# Reading a Nanobody Interface on an RNA Recognition Motif

## The starting interface

The target is an RNA recognition motif-containing protein from *Chitinophaga*, a compact fold of helices packed against a sheet. The binder is a nanobody. Every structure and every verdict below comes from computation; nothing was measured at the bench.

Target sequence: MKIYVGNLHDKASEKELYNLFATFGMVLLIEIFTSGNGKSSGYGYVYMKDSNDGKSAITKLNNLNFMNQFLNIYEIE

Starting binder sequence: DVQLQESGGGLVQAGGSLRLSCAASGSILSFYNMGWWRQAPGKEREFVARIHDGEDTDLADSVKGRFTISIDSAENTLALQMNRLKPEDTAVYYCFASLDRTYWGQGTQVTVSS

Here is the predicted structure of the unmutated complex.
Amino acid sequence: MKIYVGNLHDKASEKELYNLFATFGMVLLIEIFTSGNGKSSGYGYVYMKDSNDGKSAITKLNNLNFMNQFLNIYEIE
Amino acid sequence: DVQLQESGGGLVQAGGSLRLSCAASGSILSFYNMGWWRQAPGKEREFVARIHDGEDTDLADSVKGRFTISIDSAENTLALQMNRLKPEDTAVYYCFASLDRTYWGQGTQVTVSS
Repeated sequence: MKIYVGNLHDKASEKELYNLFATFGMVLLIEIFTSGNGKSSGYGYVYMKDSNDGKSAITKLNNLNFMNQFLNIYEIE
Repeated sequence: DVQLQESGGGLVQAGGSLRLSCAASGSILSFYNMGWWRQAPGKEREFVARIHDGEDTDLADSVKGRFTISIDSAENTLALQMNRLKPEDTAVYYCFASLDRTYWGQGTQVTVSS
């Protein structure tokens, strides 16, 4: 299951994002992308093995305050 | 900046074996997550295998029992042993390793002939 994570702080840690999602199930991969100018919100993709675990993670983590920014999280497919 | 380099790809007949290696420019033991994804022409990338904290492995259902992921700390490489290869395994195989971000190799072609 591929999950979009938006409105990431530009200093967000991939490992911290891994730890957030890992409490819901097995995380296969996380990729974080910054804007390149260091001042824009970043985004990323989280790949989870089990679709149900991914859906639970979206429900719980969407709009979570993470580093003073509210996460925008949804399934891509 | 981390650099990853795959090797070991090639042409092999169905039922054969290949061993892919991924060399890292730093200590391979420093990465919290490492593994392999593959991409066949005209398809999306597909998860193959990963190893978390050097111990916790997971493989895609399509390769379980045929592929094995391991770390060779002496050679400072990540390895993918691929046995009983099928034409469906034909793809470019990309190594990844995650630390501050996820780093990717350039890929190595694996072609399995029927």

Residues are numbered sequentially along each chain, not by an antibody scheme.

The starting design sat across a helix and neighboring strands of the target. In CDR1, binder Y32 lay against target K15 and Y18 and hydrogen-bonded to E14, while the side chain of N33 hydrogen-bonded to the backbone of L28. In CDR2, R50 touched M26, H52 met Y18, and D58 formed a salt bridge with K49. In CDR3, F96 rested on L29, and T102 hydrogen-bonded to E14 and to the backbone of I30. Framework residues W37, R45, F47 and W104 covered L28, L29, E31 and Y47.

## CDR1 and CDR3 around E14

The first variant combined Y32S, R50S and D100K. Its predicted effect was strongly negative, and the starting design remained the working design. Y32 had offered a broad ring to K15 and Y18, R50 had met M26, and D100 had only grazed E14. The model gave no trustworthy placement for the new residues. Serine's small side chain probably could not replace the tyrosine ring, though the three mutations were not separated.

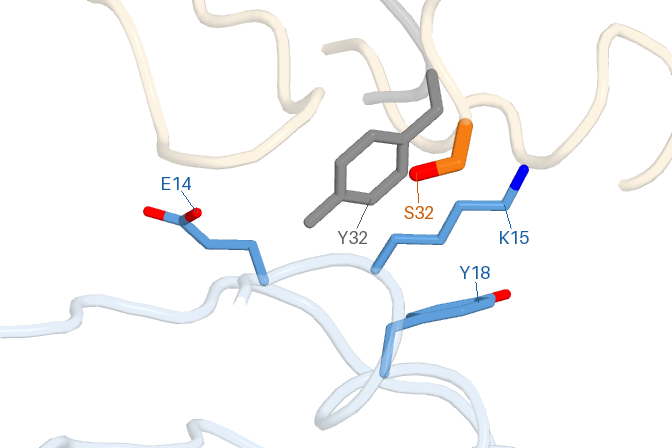
Close-up of Y32S with target residues E14, K15 and Y18; the old side chain is gray, the new one orange and the target blue. Throughout, dashed lines are the polar contacts of just the one model drawn; the text goes by what most predictions agree on, which may be fewer bonds.

N33T and S98V came next, and by the model this variant was far less likely to bind. It was set aside. N33 had held the backbone of L28 through its side chain, and S98 had lightly touched E14 and L29. No reliable pose showed what replaced those contacts, and the old ones alone do not explain so large a drop.

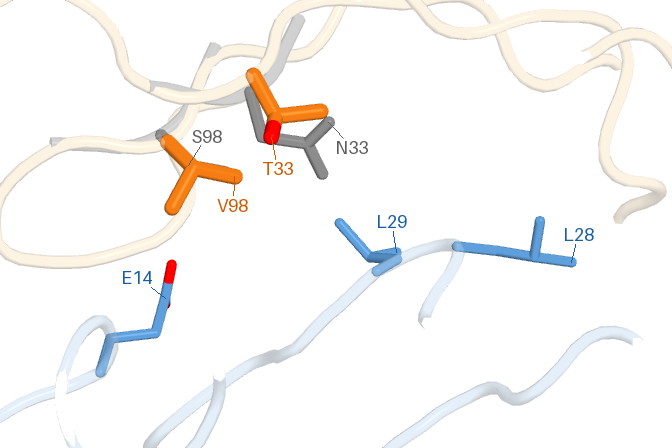
Close-up of N33T and S98V, laid onto the earlier design's pose, with target residues E14, L28 and L29.

Another variant paired Y32L with L59Q. The predicted effect was again strongly negative, so neither mutation was kept. L59 was only in marginal contact with K49; Y32 had the larger role, against E14, K15 and Y18. Leucine is greasy but has neither an aromatic ring nor a hydroxyl, which may be why it was a poor substitute. The new contacts could not be modelled with confidence.

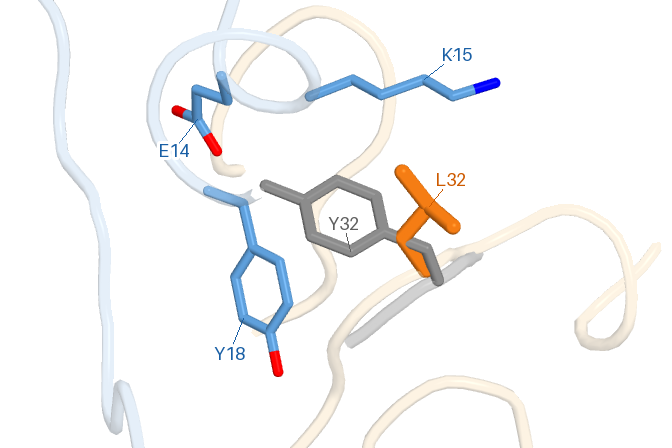
Close-up of Y32L with target residues E14, K15 and Y18.

Y32V, S98Y and D100N were then made together. Far less likely to bind, according to the model, this variant was also dropped. Valine is smaller still than leucine and likewise lacks a ring, a plausible cause of the loss beside K15 and Y18. S98 and D100 had made only slight contact near E14, and with no dependable pose their shares remain unknown.

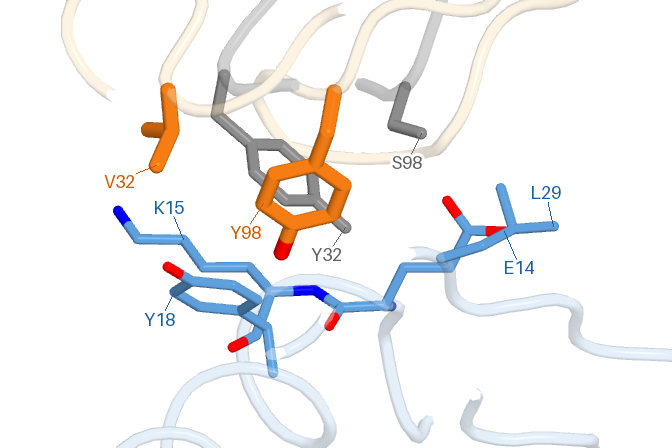
Close-up of Y32V and S98Y with target residues E14, K15, Y18 and L29.

## CDR3 and CDR2 along the strands

The next variant carried F96W, D100N and R101K, and its predicted effect was strongly negative. The working design stood. F96 had rested on L29, while D100 and R101 sat at the fringe of E14. Tryptophan is aromatic too, but its greater size may not have suited the space phenylalanine filled. The placement was too uncertain to check this.

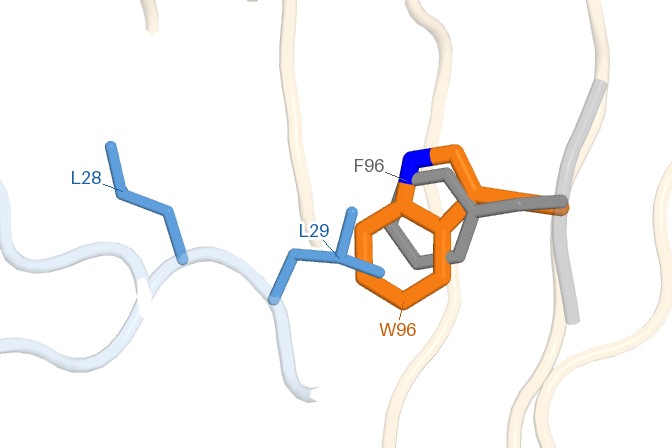
Close-up of F96W with target residues L28 and L29.

H52M, D58L and D100A followed as a set. This variant was more likely to bind, by the model, and all three mutations entered the working design. M52 still touched Y18 but lost the histidine's hydrogen bond. D58 gave up its salt bridge with K49, and L58 instead lay against M26, L28 and K49. A100 gained a backbone-to-backbone hydrogen bond with E14. Nearby, Y32 lost its hydrogen bond to E14 but kept touching it, and R50 shifted from M26 to L28, its side chain now hydrogen-bonding to the backbone of V27. Leucine's greasy match to M26 and L28 may have outweighed the lost charge pair, but the gain belongs to the set.

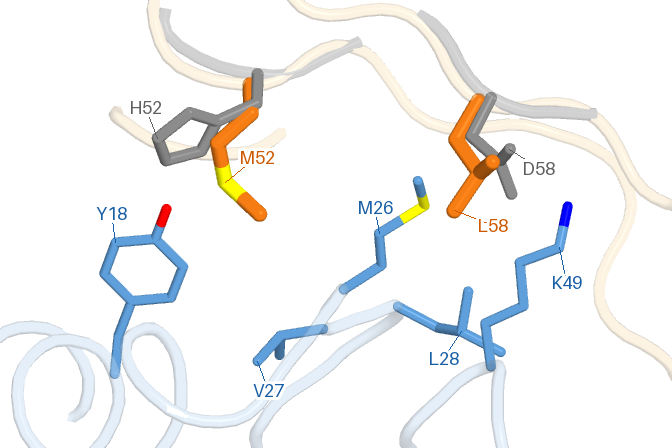
Close-up of H52M and D58L with target residues Y18, M26, V27, L28 and K49.

With D53Q, F96Y and S98N, the prediction fell sharply, and the variant was rejected. D53 had lightly met K15, F96 had covered L29, and S98 had brushed E14 and L29. Tyrosine keeps the ring but adds a polar hydroxyl, perhaps unwelcome beside greasy L29. No credible pose was available to confirm it.

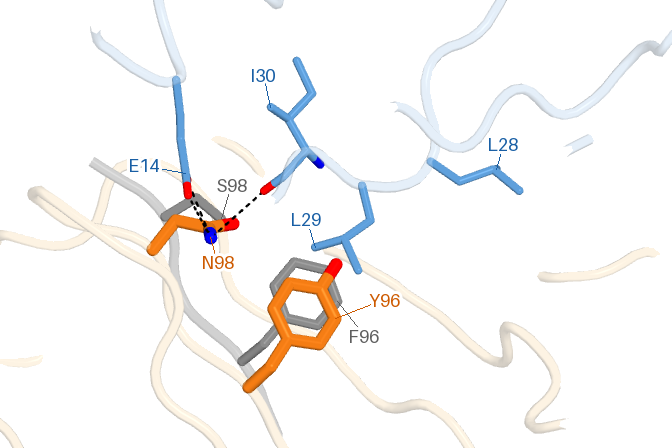
Close-up of F96Y and S98N with target residues E14, L28, L29 and I30.

## The three loops around Y18 and L29

N33M was combined with M52H, which returned position 52 to its original histidine. The predicted effect was positive, and both mutations were carried forward. N33 lost its hydrogen bond to the backbone of L28, but M33 reached Y18 and L29. H52 kept the contact with Y18 and regained a hydrogen bond to it. A long, greasy methionine plausibly suits L29 and the ring of Y18, though the variant does not show which mutation mattered more.

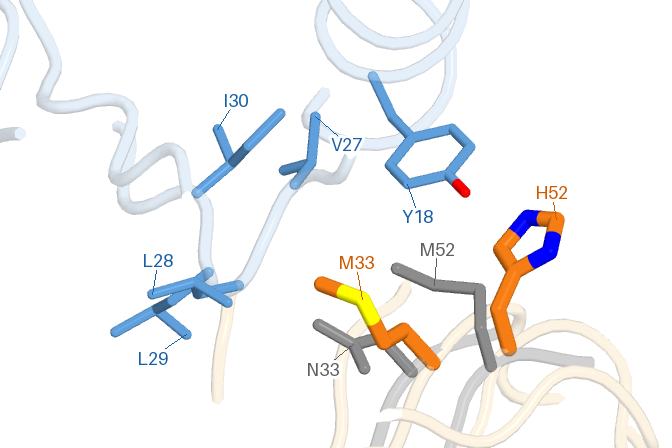
Close-up of N33M and M52H with target residues Y18, V27, L28, L29 and I30.

Y32M, F96L and T102P were tried together, and the model judged the variant far less likely to bind. The working design did not change. Two aromatic rings were gone, one from the E14, K15 and Y18 patch and one from L29. So was the threonine whose side chain had hydrogen-bonded to E14 and the backbone of I30. Losing both rings is a likely contributor, but the new arrangement was not confidently modelled.

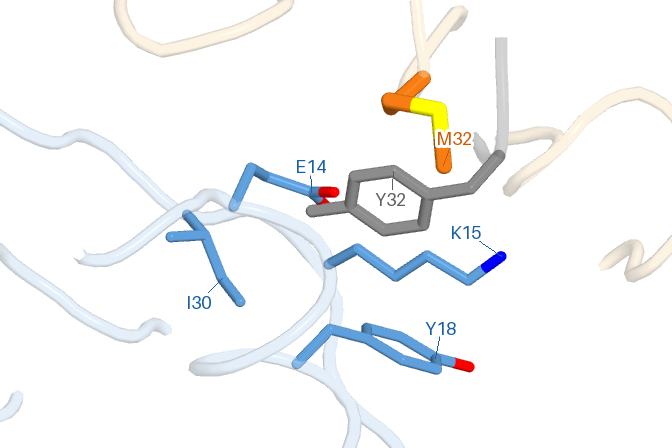
Close-up of Y32M with target residues E14, K15, Y18 and I30.

The following variant held R50I, S98Y and T102I. It too had a strongly negative predicted effect and was discarded. R50 had hydrogen-bonded to the backbone of V27, and T102 to E14 and the backbone of I30. Isoleucine's side chain cannot form hydrogen bonds, so both anchors were probably lost, although no firm pose was obtained. S98 had made only light contact with E14.

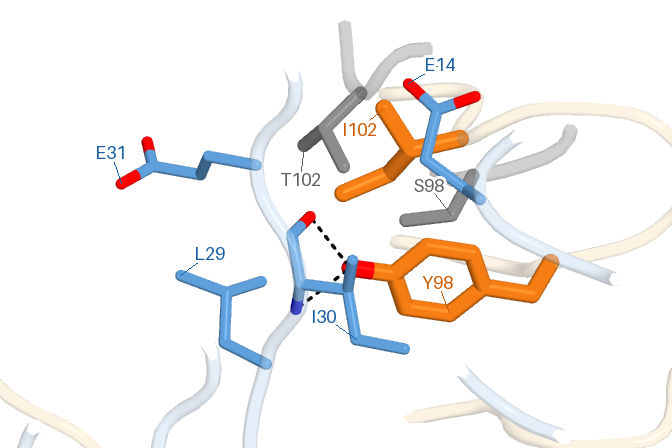
Close-up of T102I and S98Y with target residues E14, L29, I30 and E31.

## CDR2 at M26 and K49, CDR1 at K15

L58Y and R101N formed the next variant. It was less likely to bind, by the model, and was not adopted. Y58 touched the same residues as L58 had: M26, L28 and K49. N101 kept a faint contact with E14 and added one with I32. Elsewhere, M33 came away from L29. The bulkier tyrosine may have been accommodated at M33's expense, but R101N changed at the same time.

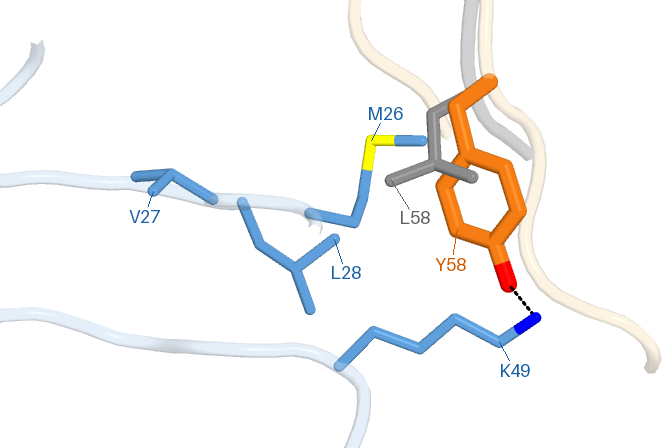
Close-up of L58Y with target residues M26, V27, L28 and K49.

Y32Q was then joined with L58Y, and the predicted effect was strongly negative. Neither mutation was retained. Q32 hydrogen-bonded through its side chain to the backbone of K15, but no longer covered E14 or Y18. Y58 again matched the leucine's contacts, while M33 lost L29 and A100 lost its backbone bond with E14. One new hydrogen bond probably could not make up for the missing aromatic surface.

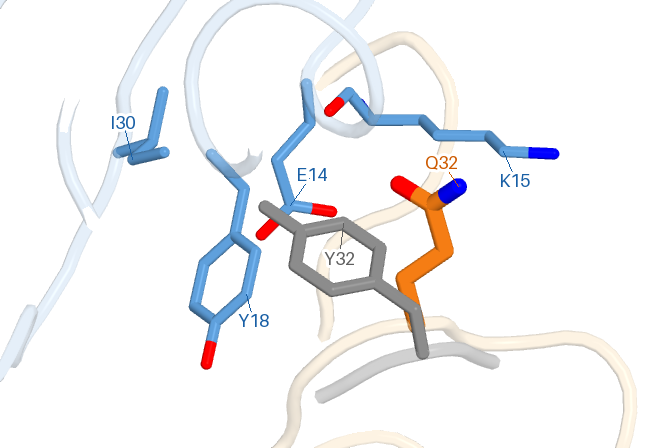
Close-up of Y32Q with target residues E14, K15, Y18 and I30.

Y32F and L59P were made together. The model considered this variant more likely to bind, and both became part of the working design. F32 kept the contacts with E14, K15 and Y18; P59, like L59, only skimmed K49. L58 lost its contact with L28. Since the tyrosine's hydroxyl was no longer hydrogen-bonded to the target, dropping it may have cost little while the ring stayed in place. What P59 contributed is unresolved.

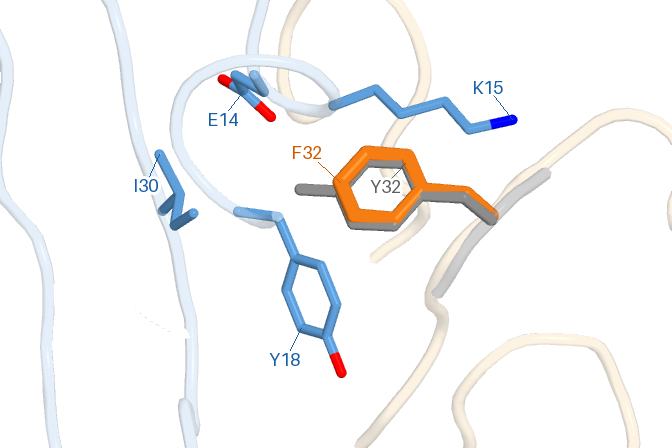
Close-up of Y32F with target residues E14, K15, Y18 and I30.

## The CDR3 tip and its neighbors

A variant with L99W and R101K had a negative predicted effect, and the working design was left alone. L99 had been a peripheral neighbor of E14 and K15; W99 gained a backbone-to-backbone hydrogen bond with K15. K101 stayed near E14 but lost a slight contact with I32. The contacts do not account for the decline.

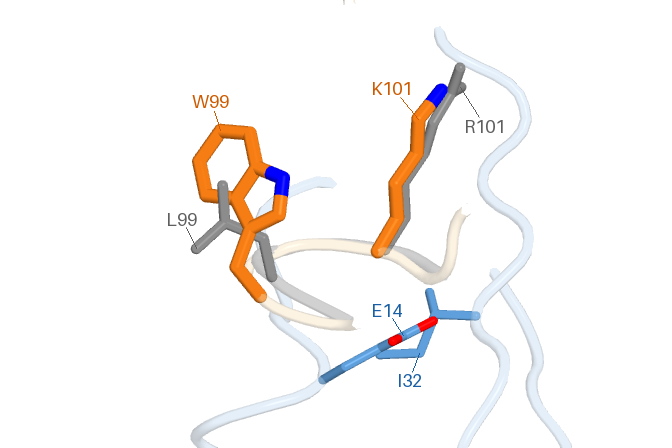
Close-up of L99W and R101K with target residues E14 and I32.

S98N and T102R came as a pair, and this variant was much less likely to bind in the prediction. It was not kept. The side chain of N98 hydrogen-bonded to E14 and the backbone of I30. R102 kept its own backbone hydrogen bond to E14, touched F33, and formed a salt bridge with E31. Yet R45 lost its salt bridge with E31, W104 lost its hydrogen bond there, and A100 lost its backbone bond with E14. The new arginine probably competed with R45 for the same acidic residue.

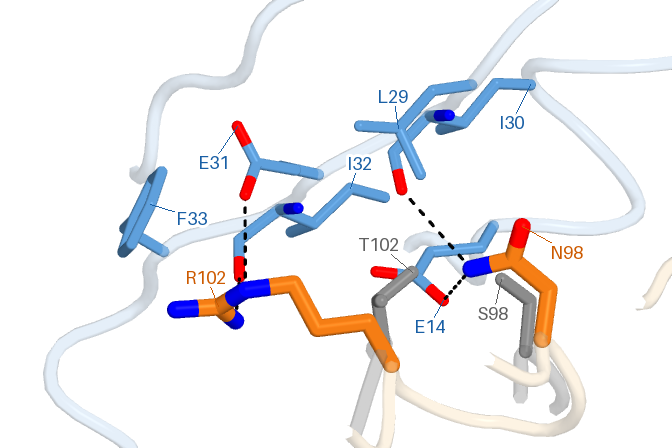
Close-up of T102R and S98N with target residues E14, L29, I30, E31, I32 and F33.

F32Y, L58V and A100D were introduced together, with a negative predicted effect. The working design kept F32, L58 and A100. Y32 and V58 touched the same target residues as their predecessors. D100 lost the backbone bond with E14, leaving only faint contact with it and S13. M33 added L28, and the backbone of P59 hydrogen-bonded to K49, but these gains did not rescue the prediction. Like charges on D100 and E14 may have worked against each other.

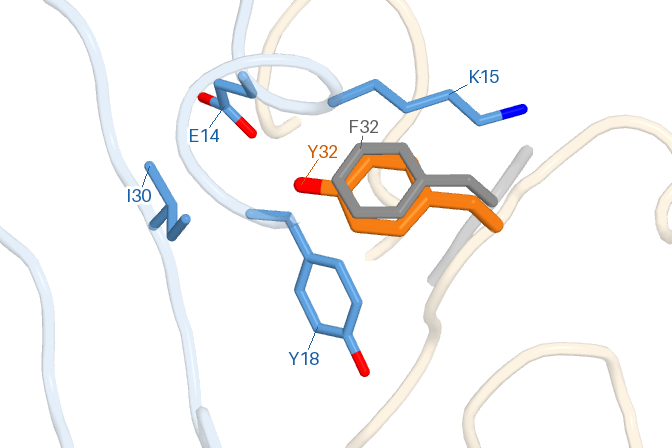
Close-up of F32Y with target residues E14, K15, Y18 and I30.

L99H and T102I made up another variant, which the model rated far less likely to bind. It was turned down. H99 remained near K15 only. I102 kept its backbone hydrogen bond to E14 and touched L29 and E31, but its side chain could not replace threonine's hydrogen bonds to E14 and the backbone of I30. That loss of polarity is a likely cause. S98 gained a hydrogen bond to E14, while M33 lost L29.

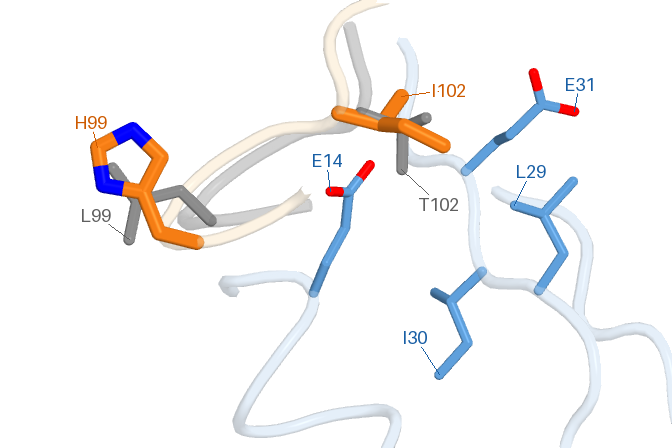
Close-up of T102I and L99H with target residues E14, L29, I30 and E31.

## The assembled complex

The best design overall was therefore the one holding Y32F, N33M, D58L, L59P and D100A relative to the start, with H52 back in place. By the model, it was far more likely to bind than the starting design.

Final binder sequence: DVQLQESGGGLVQAGGSLRLSCAASGSILSFFMMGWWRQAPGKEREFVARIHDGEDTLPADSVKGRFTISIDSAENTLALQMNRLKPEDTAVYYCFASLARTYWGQGTQVTVSS

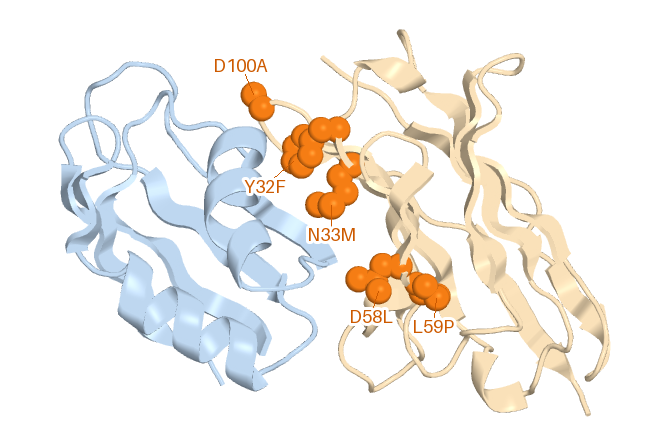
The whole final complex, with the target pale blue, the binder pale orange, and the side chains that differ from the start as orange spheres.

## What this target wants from a binder

The predictions favor an aromatic ring at binder position 32, over E14, K15 and Y18. Phenylalanine and tyrosine both held that patch, whereas every variant with serine, leucine, valine, methionine or glutamine there fell sharply, always alongside other mutations. They also favor F96 against L29: tryptophan, tyrosine and leucine all appeared in strongly disfavored variants.

T102 is best left as threonine, small and able to hydrogen-bond to E14 and the backbone of I30. Proline, isoleucine and arginine each came with large losses. R50 deserves similar care, since serine and isoleucine there did too.

Greasy side chains suit two places: methionine at 33, near Y18 and L29, and leucine at 58, near M26 and K49. Both arrived in favored sets, so their separate worth is unproven. H52 can hydrogen-bond to Y18, but methionine there also belonged to an improved set.

Near E14, alanine at 100 looks preferable to aspartate, and S98 is safest unchanged, as valine, tyrosine and asparagine all featured in sharp declines. A new positive charge near E31 is best avoided where it could disturb R45. The framework contacts of W37, R45, F47 and W104 were never mutated, so the sensible course is to preserve them.